# A nanobody against a Salibacterium PD(D/E)XK endonuclease domain

The starting design was a 121-residue nanobody that sat with all three CDRs and a little framework against a PD(D/E)XK endonuclease domain-containing protein from Salibacterium. Nothing here was measured: the complexes were predicted, and each change's effect on binding was judged from the computed interface.

Target sequence, possibly one domain of the protein: MAHKTAITGEVSELTVDRILLANGWQVSKPVVAEAYDRVVIDPANERRLKAQIKTMRVREDRDGALVIPATKGNGSPYTAEDCDLMIGVLGETIYVTETRGILEYWSDETTASQRWVSMEMPRPAGEMLVH

Starting nanobody: QVQLQESGGGLVQAGGSLRLSCTYSGQTGSIESIGWFRQAPGKERETVATIIVFFNNPQYADAVKGRFTISRDNAKDTVYLEMNSLKPEDTAVYYCASILAKDDGSNRRNWGQGTQVTVSS

Folding the sequences together gives this model.
Amino acid sequence: MAHKTAITGEVSELTVDRILLANGWQVSKPVVAEAYDRVVIDPANERRLKAQIKTMRVREDRDGALVIPATKGNGSPYTAEDCDLMIGVLGETIYVTETRGILEYWSDETTASQRWVSMEMPRPAGEMLVH
Amino acid sequence: QVQLQESGGGLVQAGGSLRLSCTYSGQTGSIESIGWFRQAPGKERETVATIIVFFNNPQYADAVKGRFTISRDNAKDTVYLEMNSLKPEDTAVYYCASILAKDDGSNRRNWGQGTQVTVSS
Repeated sequence: MAHKTAITGEVSELTVDRILLANGWQVSKPVVAEAYDRVVIDPANERRLKAQIKTMRVREDRDGALVIPATKGNGSPYTAEDCDLMIGVLGETIYVTETRGILEYWSDETTASQRWVSMEMPRPAGEMLVH
Repeated sequence: QVQLQESGGGLVQAGGSLRLSCTYSGQTGSIESIGWFRQAPGKERETVATIIVFFNNPQYADAVKGRFTISRDNAKDTVYLEMNSLKPEDTAVYYCASILAKDDGSNRRNWGQGTQVTVSS
């Protein structure tokens, strides 16, 4: 009955699904458990990419630095063999970065959107968010 | 350790066009993001256009959207800024800058020396 962590993870995955779909990405989920959570297709270039989804952390002790955790249960990092993308969820924003085989991806708050692709739900008619 | 060098700046009349080039060298495989920034006299340096390398995803400031185009040529280790429909308010020193992929969490940009763009009316 320790399913609170499983609910949190599922909420993060559903948040990513919602935001990606609203931004024109295609999203598929493997039927059988894999090292990645989704296969996604980028509408700008039609690249088919395997994505691992993680809930982000905010390091208040480091001026609010943003962290995408990328450590497996056995202590090793997700690698390019496992997935092409790490996707971090922070509230209603997602950040997408290339998997580089490291244990954590972090950025300061002010440059995160210049080094990671950021997405939110699109704004009401009249303006489009640029990711 | 990435070195960046801009070229292509100059004087142009309003409505004209320029193409800026930024050649990068050194540890170039570690570039996570690269792009163009500008600083007009008496103003803060601002983002003009950037590419997140893995996605080849250009992003533009609102003020230049539809007029400027950023692109990369990987064979030449060069990023370009095609500037069209130039206005006097585009007058600035234009800088090329990159963010390297680092495991230590560093977000420090590596900057070029800058190239002057002057748009006369």

Numbering runs sequentially along each chain, without an antibody scheme. In CDR1, Glu32 formed salt bridges with the target's Arg100 and Arg115. In CDR2, Ile52 lay against the target from Gln114 to Val117, while Phe54 and Phe55 covered strand residues around its Leu85. CDR3 ran past the target's Arg100, Ile102 and the helix bearing Thr111, Gln114 and Arg115.

## CDR2 and the target's strands

The first design, P58L in CDR2, ranked better than the start and became the working design. Neither proline nor leucine made steady contact with the target, so the contacts do not explain the gain. Removing proline's backbone constraint may have helped the loop settle.

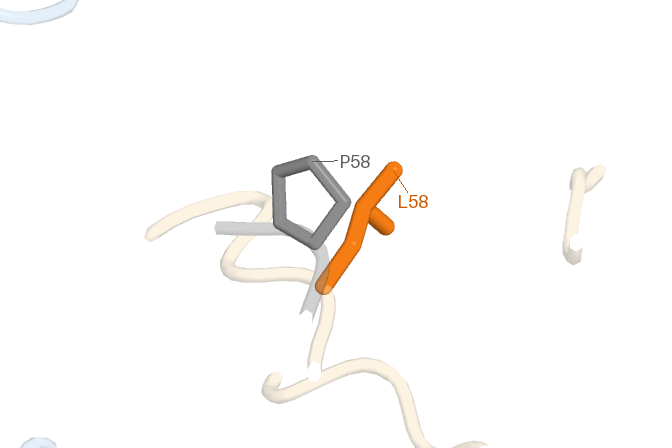
P58L, with no target residue near enough to draw; in the close-ups, old side chains are gray, new ones orange and target residues blue. The close-ups each come from a single predicted structure, whose polar contacts are dashed; some don't hold up in repeat predictions, and the text doesn't count them.

With I52Y and F54L together, the design ranked far worse. Ile52 had rested on the target's Gln114, Arg115, Trp116 and Val117, and Phe54 on its Arg47, Leu85 and Glu98. The new complex could not be placed reliably, leaving no way to tell whether the bulkier tyrosine or the lost phenylalanine ring mattered more.

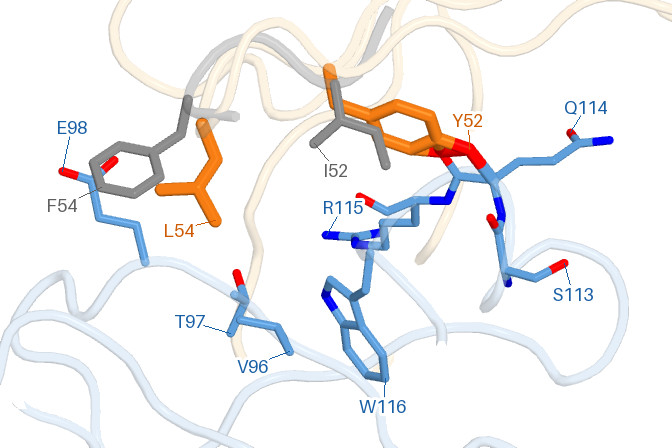
I52Y and F54L, with the target's Val96 to Glu98 and Ser113 to Trp116.

F54Y, paired with R109N in CDR3, left the ranking about the same, and neither was kept. Tyr54 preserved the packing and the backbone hydrogen bond to the target's Arg47, and added another bond to that arginine. Asn109 gave up the binder's bond from Arg109 to the target's Gln114 and only grazed Thr111. The changes may both have been harmless, or may have cancelled.

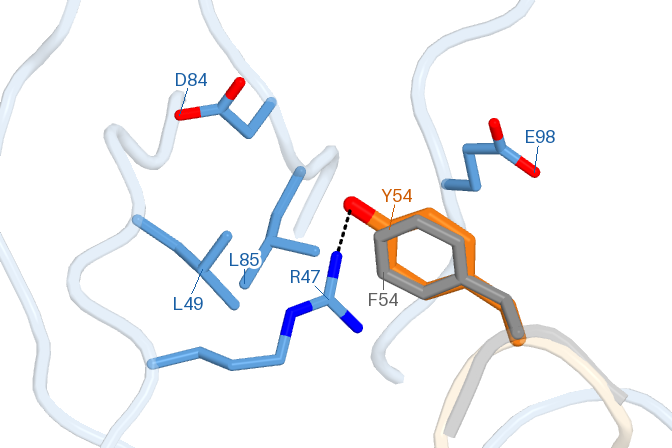
F54Y beside the target's Arg47, Leu49, Asp84, Leu85 and Glu98.

Combining E32M with F54H gave a design that ranked far worse. Met32 still lay against the target's Arg100 and Arg115 but had no charge to pair with them. His54 hydrogen-bonded to the target's Glu98 while losing Arg47 and Leu85, as might suit a smaller, more polar ring. Either loss could have been responsible.

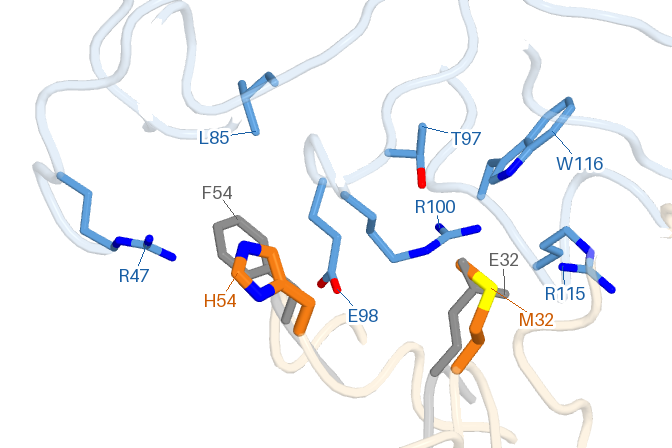
E32M and F54H among the target's Arg47, Leu85, Thr97, Glu98, Arg100, Arg115 and Trp116.

## CDR3, CDR1 and the surface around the target's Arg115

S106V in CDR3 made no real difference to the ranking and was not adopted. In the working design, the binder's Ser106 only brushed the target's Trp106 and Arg115, and valine found no lasting contact. The serine side chain apparently contributed little.

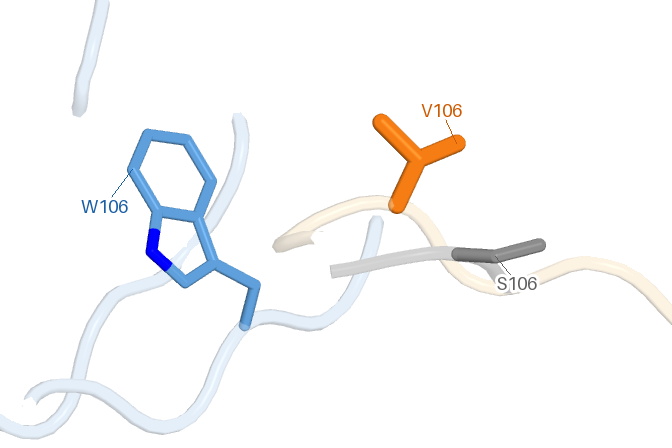
S106V near the target's Trp106.

The CDR3 pair D104L and R109Y also ranked level with the working design. Leu104 packed against the target's Trp106, which the aspartate had hardly reached. Tyr109 kept a hydrogen bond to the target's Gln114 and leaned on Thr111. This extra packing brought no net gain, and both changes were set aside.

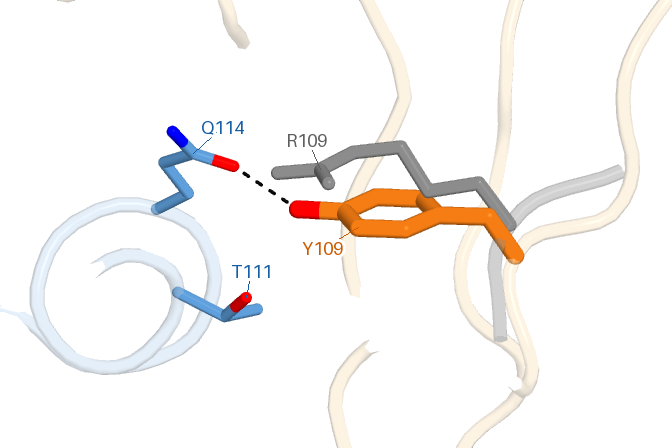
R109Y with the target's Thr111 and Gln114.

On its own, E32G ranked worse. Glycine lost both salt bridges and the packing against the target's Arg115, and a new backbone hydrogen bond from the binder's Ala101 to the target's Arg100 did not compensate. Together with the methionine design, this suggested that the site prefers an acidic side chain.

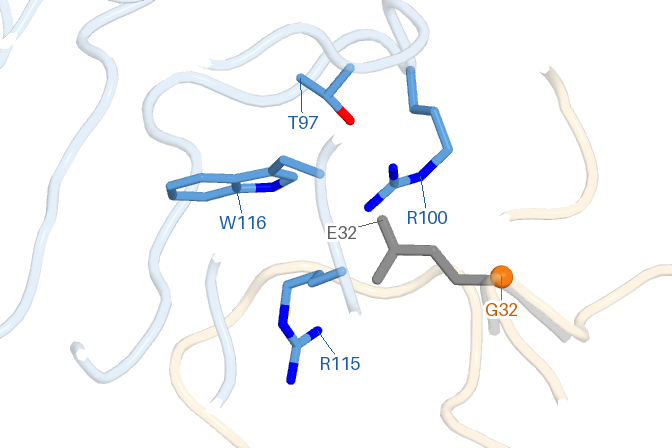
E32G, with the target's Thr97, Arg100, Arg115 and Trp116.

A design with two CDR3 glycines, S106G and N107G, ranked better, and both were carried forward alongside Leu58. The binder's Asn107 had hydrogen-bonded to the target's Ser107 and Arg115, whereas Gly107 just skimmed Arg115. Gly106 lightly touched the target's Trp106, Ser107, Asp108 and Arg115. Losing hydrogen bonds hardly accounts for an improvement; perhaps the glycines let the loop lie more comfortably, though their shares cannot be separated.

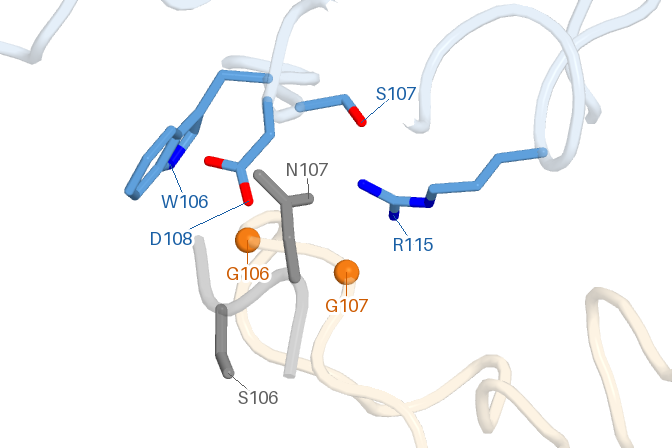
S106G and N107G beside the target's Trp106, Ser107, Asp108 and Arg115.

## Side chains facing the target's helix

I52N ranked far worse than the new working design. Asparagine made a hydrogen bond to the backbone of the target's Arg115 but surrendered isoleucine's packing along Gln114 to Val117. The binder's Gln59 also lost its bond to the backbone of the target's Ser113. A polar group was evidently a poor trade for a branched hydrocarbon fitted to this surface.

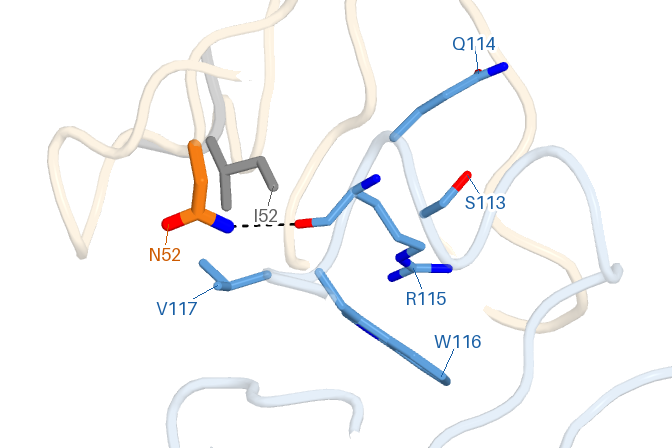
I52N against the target's Ser113 to Val117.

The ranking was also far worse with I99G in CDR3. Ile99 had packed on the target's Arg115, whose long aliphatic stem offers a nonpolar surface. Glycine left that contact empty, and the binder's Ser33 lost its hydrogen bond to the backbone of the target's Gln114. The isoleucine may therefore have supported the neighboring loop as well.

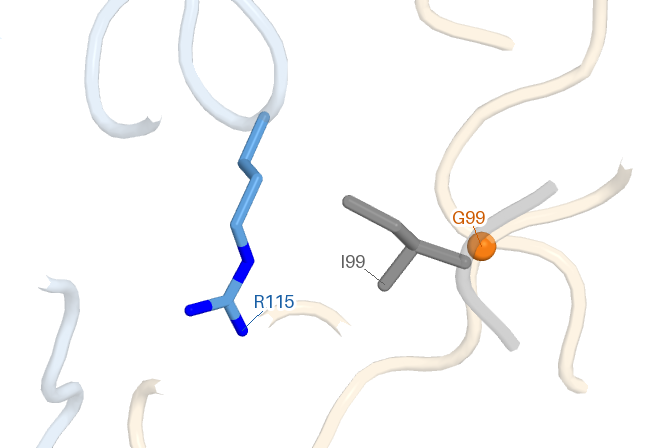
I99G next to the target's Arg115.

## The CDR2 aromatics and the CDR3 rim

F55G with G105A ranked worse. Phe55 had covered the target's Leu85, Val96, Thr97 and Val117, a largely hydrophobic patch, while glycine merely grazed Asn45. The binder's Phe54 picked up the two valines but lost its backbone bond to the target's Arg47. Ala105 dropped the faint contacts glycine had made there. The missing ring seemed the likelier cause, although it was not tested alone.

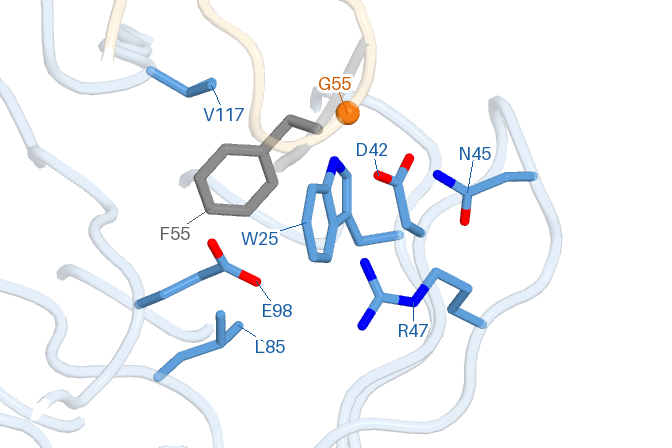
F55G, with the target's Trp25, Asp42, Asn45, Arg47, Leu85, Glu98 and Val117.

When F55W was combined with A101G, the design ranked far worse. Trp55 held the target's Leu85, Val96 and Val117 and exchanged Thr97 for Trp25, and Gly101 turned a slight touch on the target's Arg100 into a backbone hydrogen bond. These contacts give no clear reason for so large a fall. The indole may have fitted badly, or the glycine may have loosened CDR3.

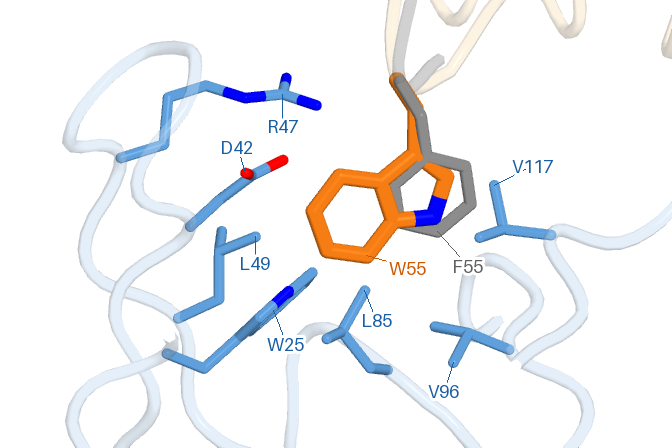
F55W among the target's Trp25, Asp42, Arg47, Leu49, Leu85, Val96 and Val117.

N57K together with the reversion G106S ranked worse. Lys57 in CDR2 packed on the target's Val117 just as asparagine had, and the binder's Ser106 stayed in only glancing contact, much like the glycine. The contacts leave this unexplained. It was consistent with a preference for glycine at 106, but the lysine could equally have been at fault.

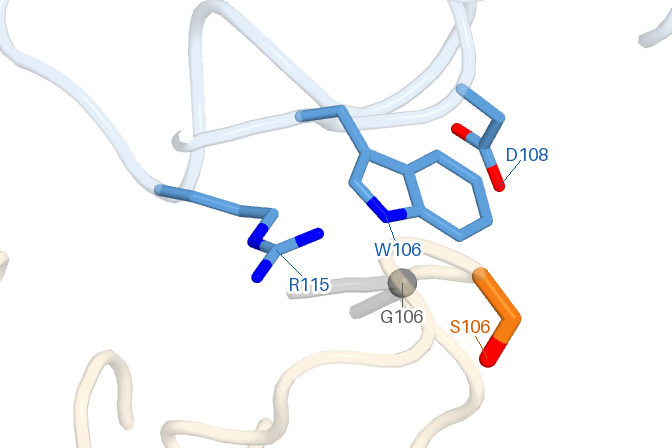
G106S near the target's Trp106, Asp108 and Arg115.

The single CDR3 change K102L ranked better and joined the working design. Lysine had made no steady contact, whereas Leu102 hydrogen-bonded through its backbone to the target's Arg100. The binder's Asp104 and Gly105 also gained backbone bonds to the target's Trp106, although its Glu32 lost the salt bridge to Arg100. Since the gains all involved main chain, the benefit probably came from reseating the loop, perhaps helped by removing a positive charge near the target's arginines.

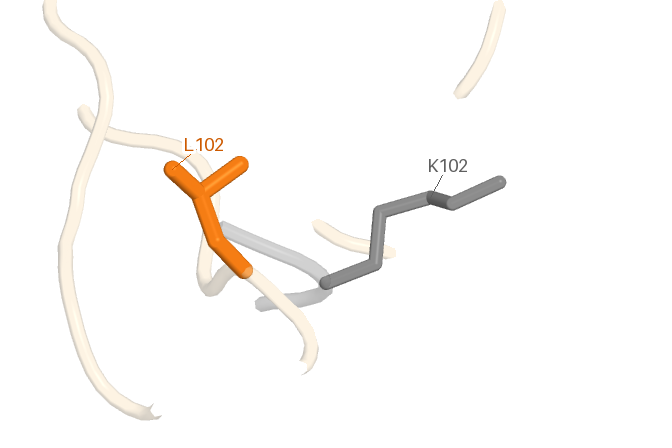
K102L, with the previous binder overlaid on the new pose and no target residue near enough to draw.

## Positions 54 and 52 in CDR2

F54W ranked about the same, so phenylalanine stayed. Tryptophan retained the backbone bond to the target's Arg47 and the packing on Arg47, Leu85 and Glu98, and reached Leu49 as well. As with tyrosine, the site seemed to have room for a larger aromatic without rewarding it.

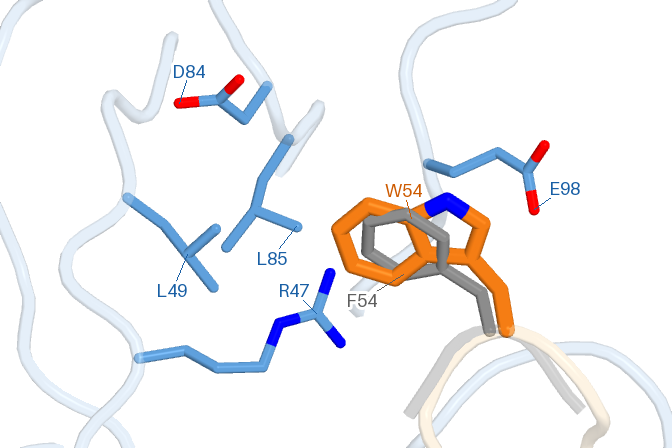
F54W beside the target's Arg47, Leu49, Asp84, Leu85 and Glu98.

Pairing I52Y with L102N produced a design that ranked far worse. Tyr52 packed on the target's Arg115 to Val117 and bonded to the backbone of Ser113, but lost Gln114. The binder's Phe54, Phe55 and Asn57 each shed packing, as though the ring had displaced CDR2. Asn102 lost the backbone bond to the target's Arg100, while the binder's Glu32 regained its salt bridge there. Both designs with Tyr52 fared badly, though each carried another change.

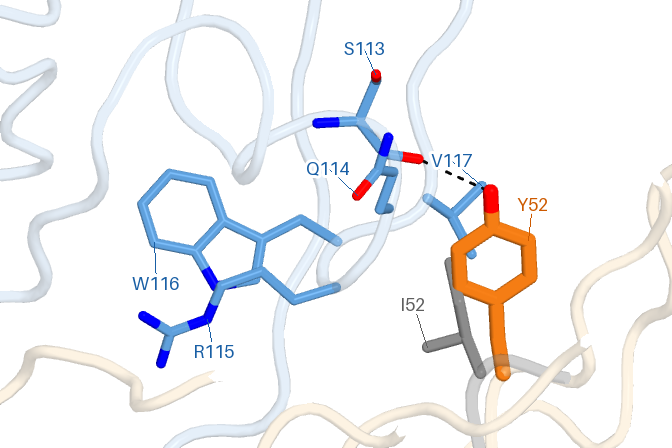
I52Y against the target's Ser113 to Val117.

## The whole interface

The best design overall carried P58L, K102L, S106G and N107G. It ranked far better than the start, with a confidently predicted interface.

Final nanobody: QVQLQESGGGLVQAGGSLRLSCTYSGQTGSIESIGWFRQAPGKERETVATIIVFFNNLQYADAVKGRFTISRDNAKDTVYLEMNSLKPEDTAVYYCASILALDDGGGRRNWGQGTQVTVSS

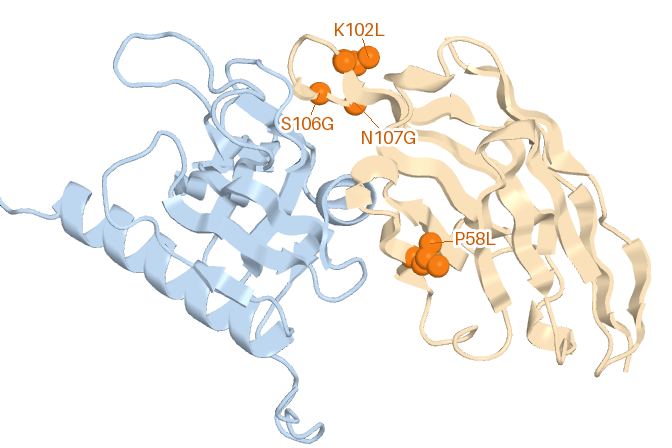
The final complex, with the target pale blue, the binder pale orange and the side chains that differ from the start as orange spheres.

The predictions favored a binder built around the target's Gln114 to Val117 and the adjacent strand patch. Ile52 and Ile99 supplied branched hydrophobic packing, and Glu32 a negative charge against the target's Arg115; its second salt bridge, to Arg100, appeared dispensable. Position 54 accepted phenylalanine, tryptophan and apparently tyrosine, while at 55 the designs with phenylalanine outranked those with glycine or tryptophan. The binder's Ser33, Thr47, Gln59 and Arg109 added hydrogen bonds to the target's Ser113 and Gln114. In CDR3, the models favored leucine at 102 and glycines at 106 and 107, with the loop's backbone bonding to the target's Arg100, Trp106 and Arg115. Leucine at 58 helped without touching the target.

The predictions argued against a polar, and probably a bulky, residue at 52, against stripping the side chain from 32 or 99, and, less certainly, against leucine or histidine at 54. An added hydrogen bond did not make up for lost hydrophobic packing in these models.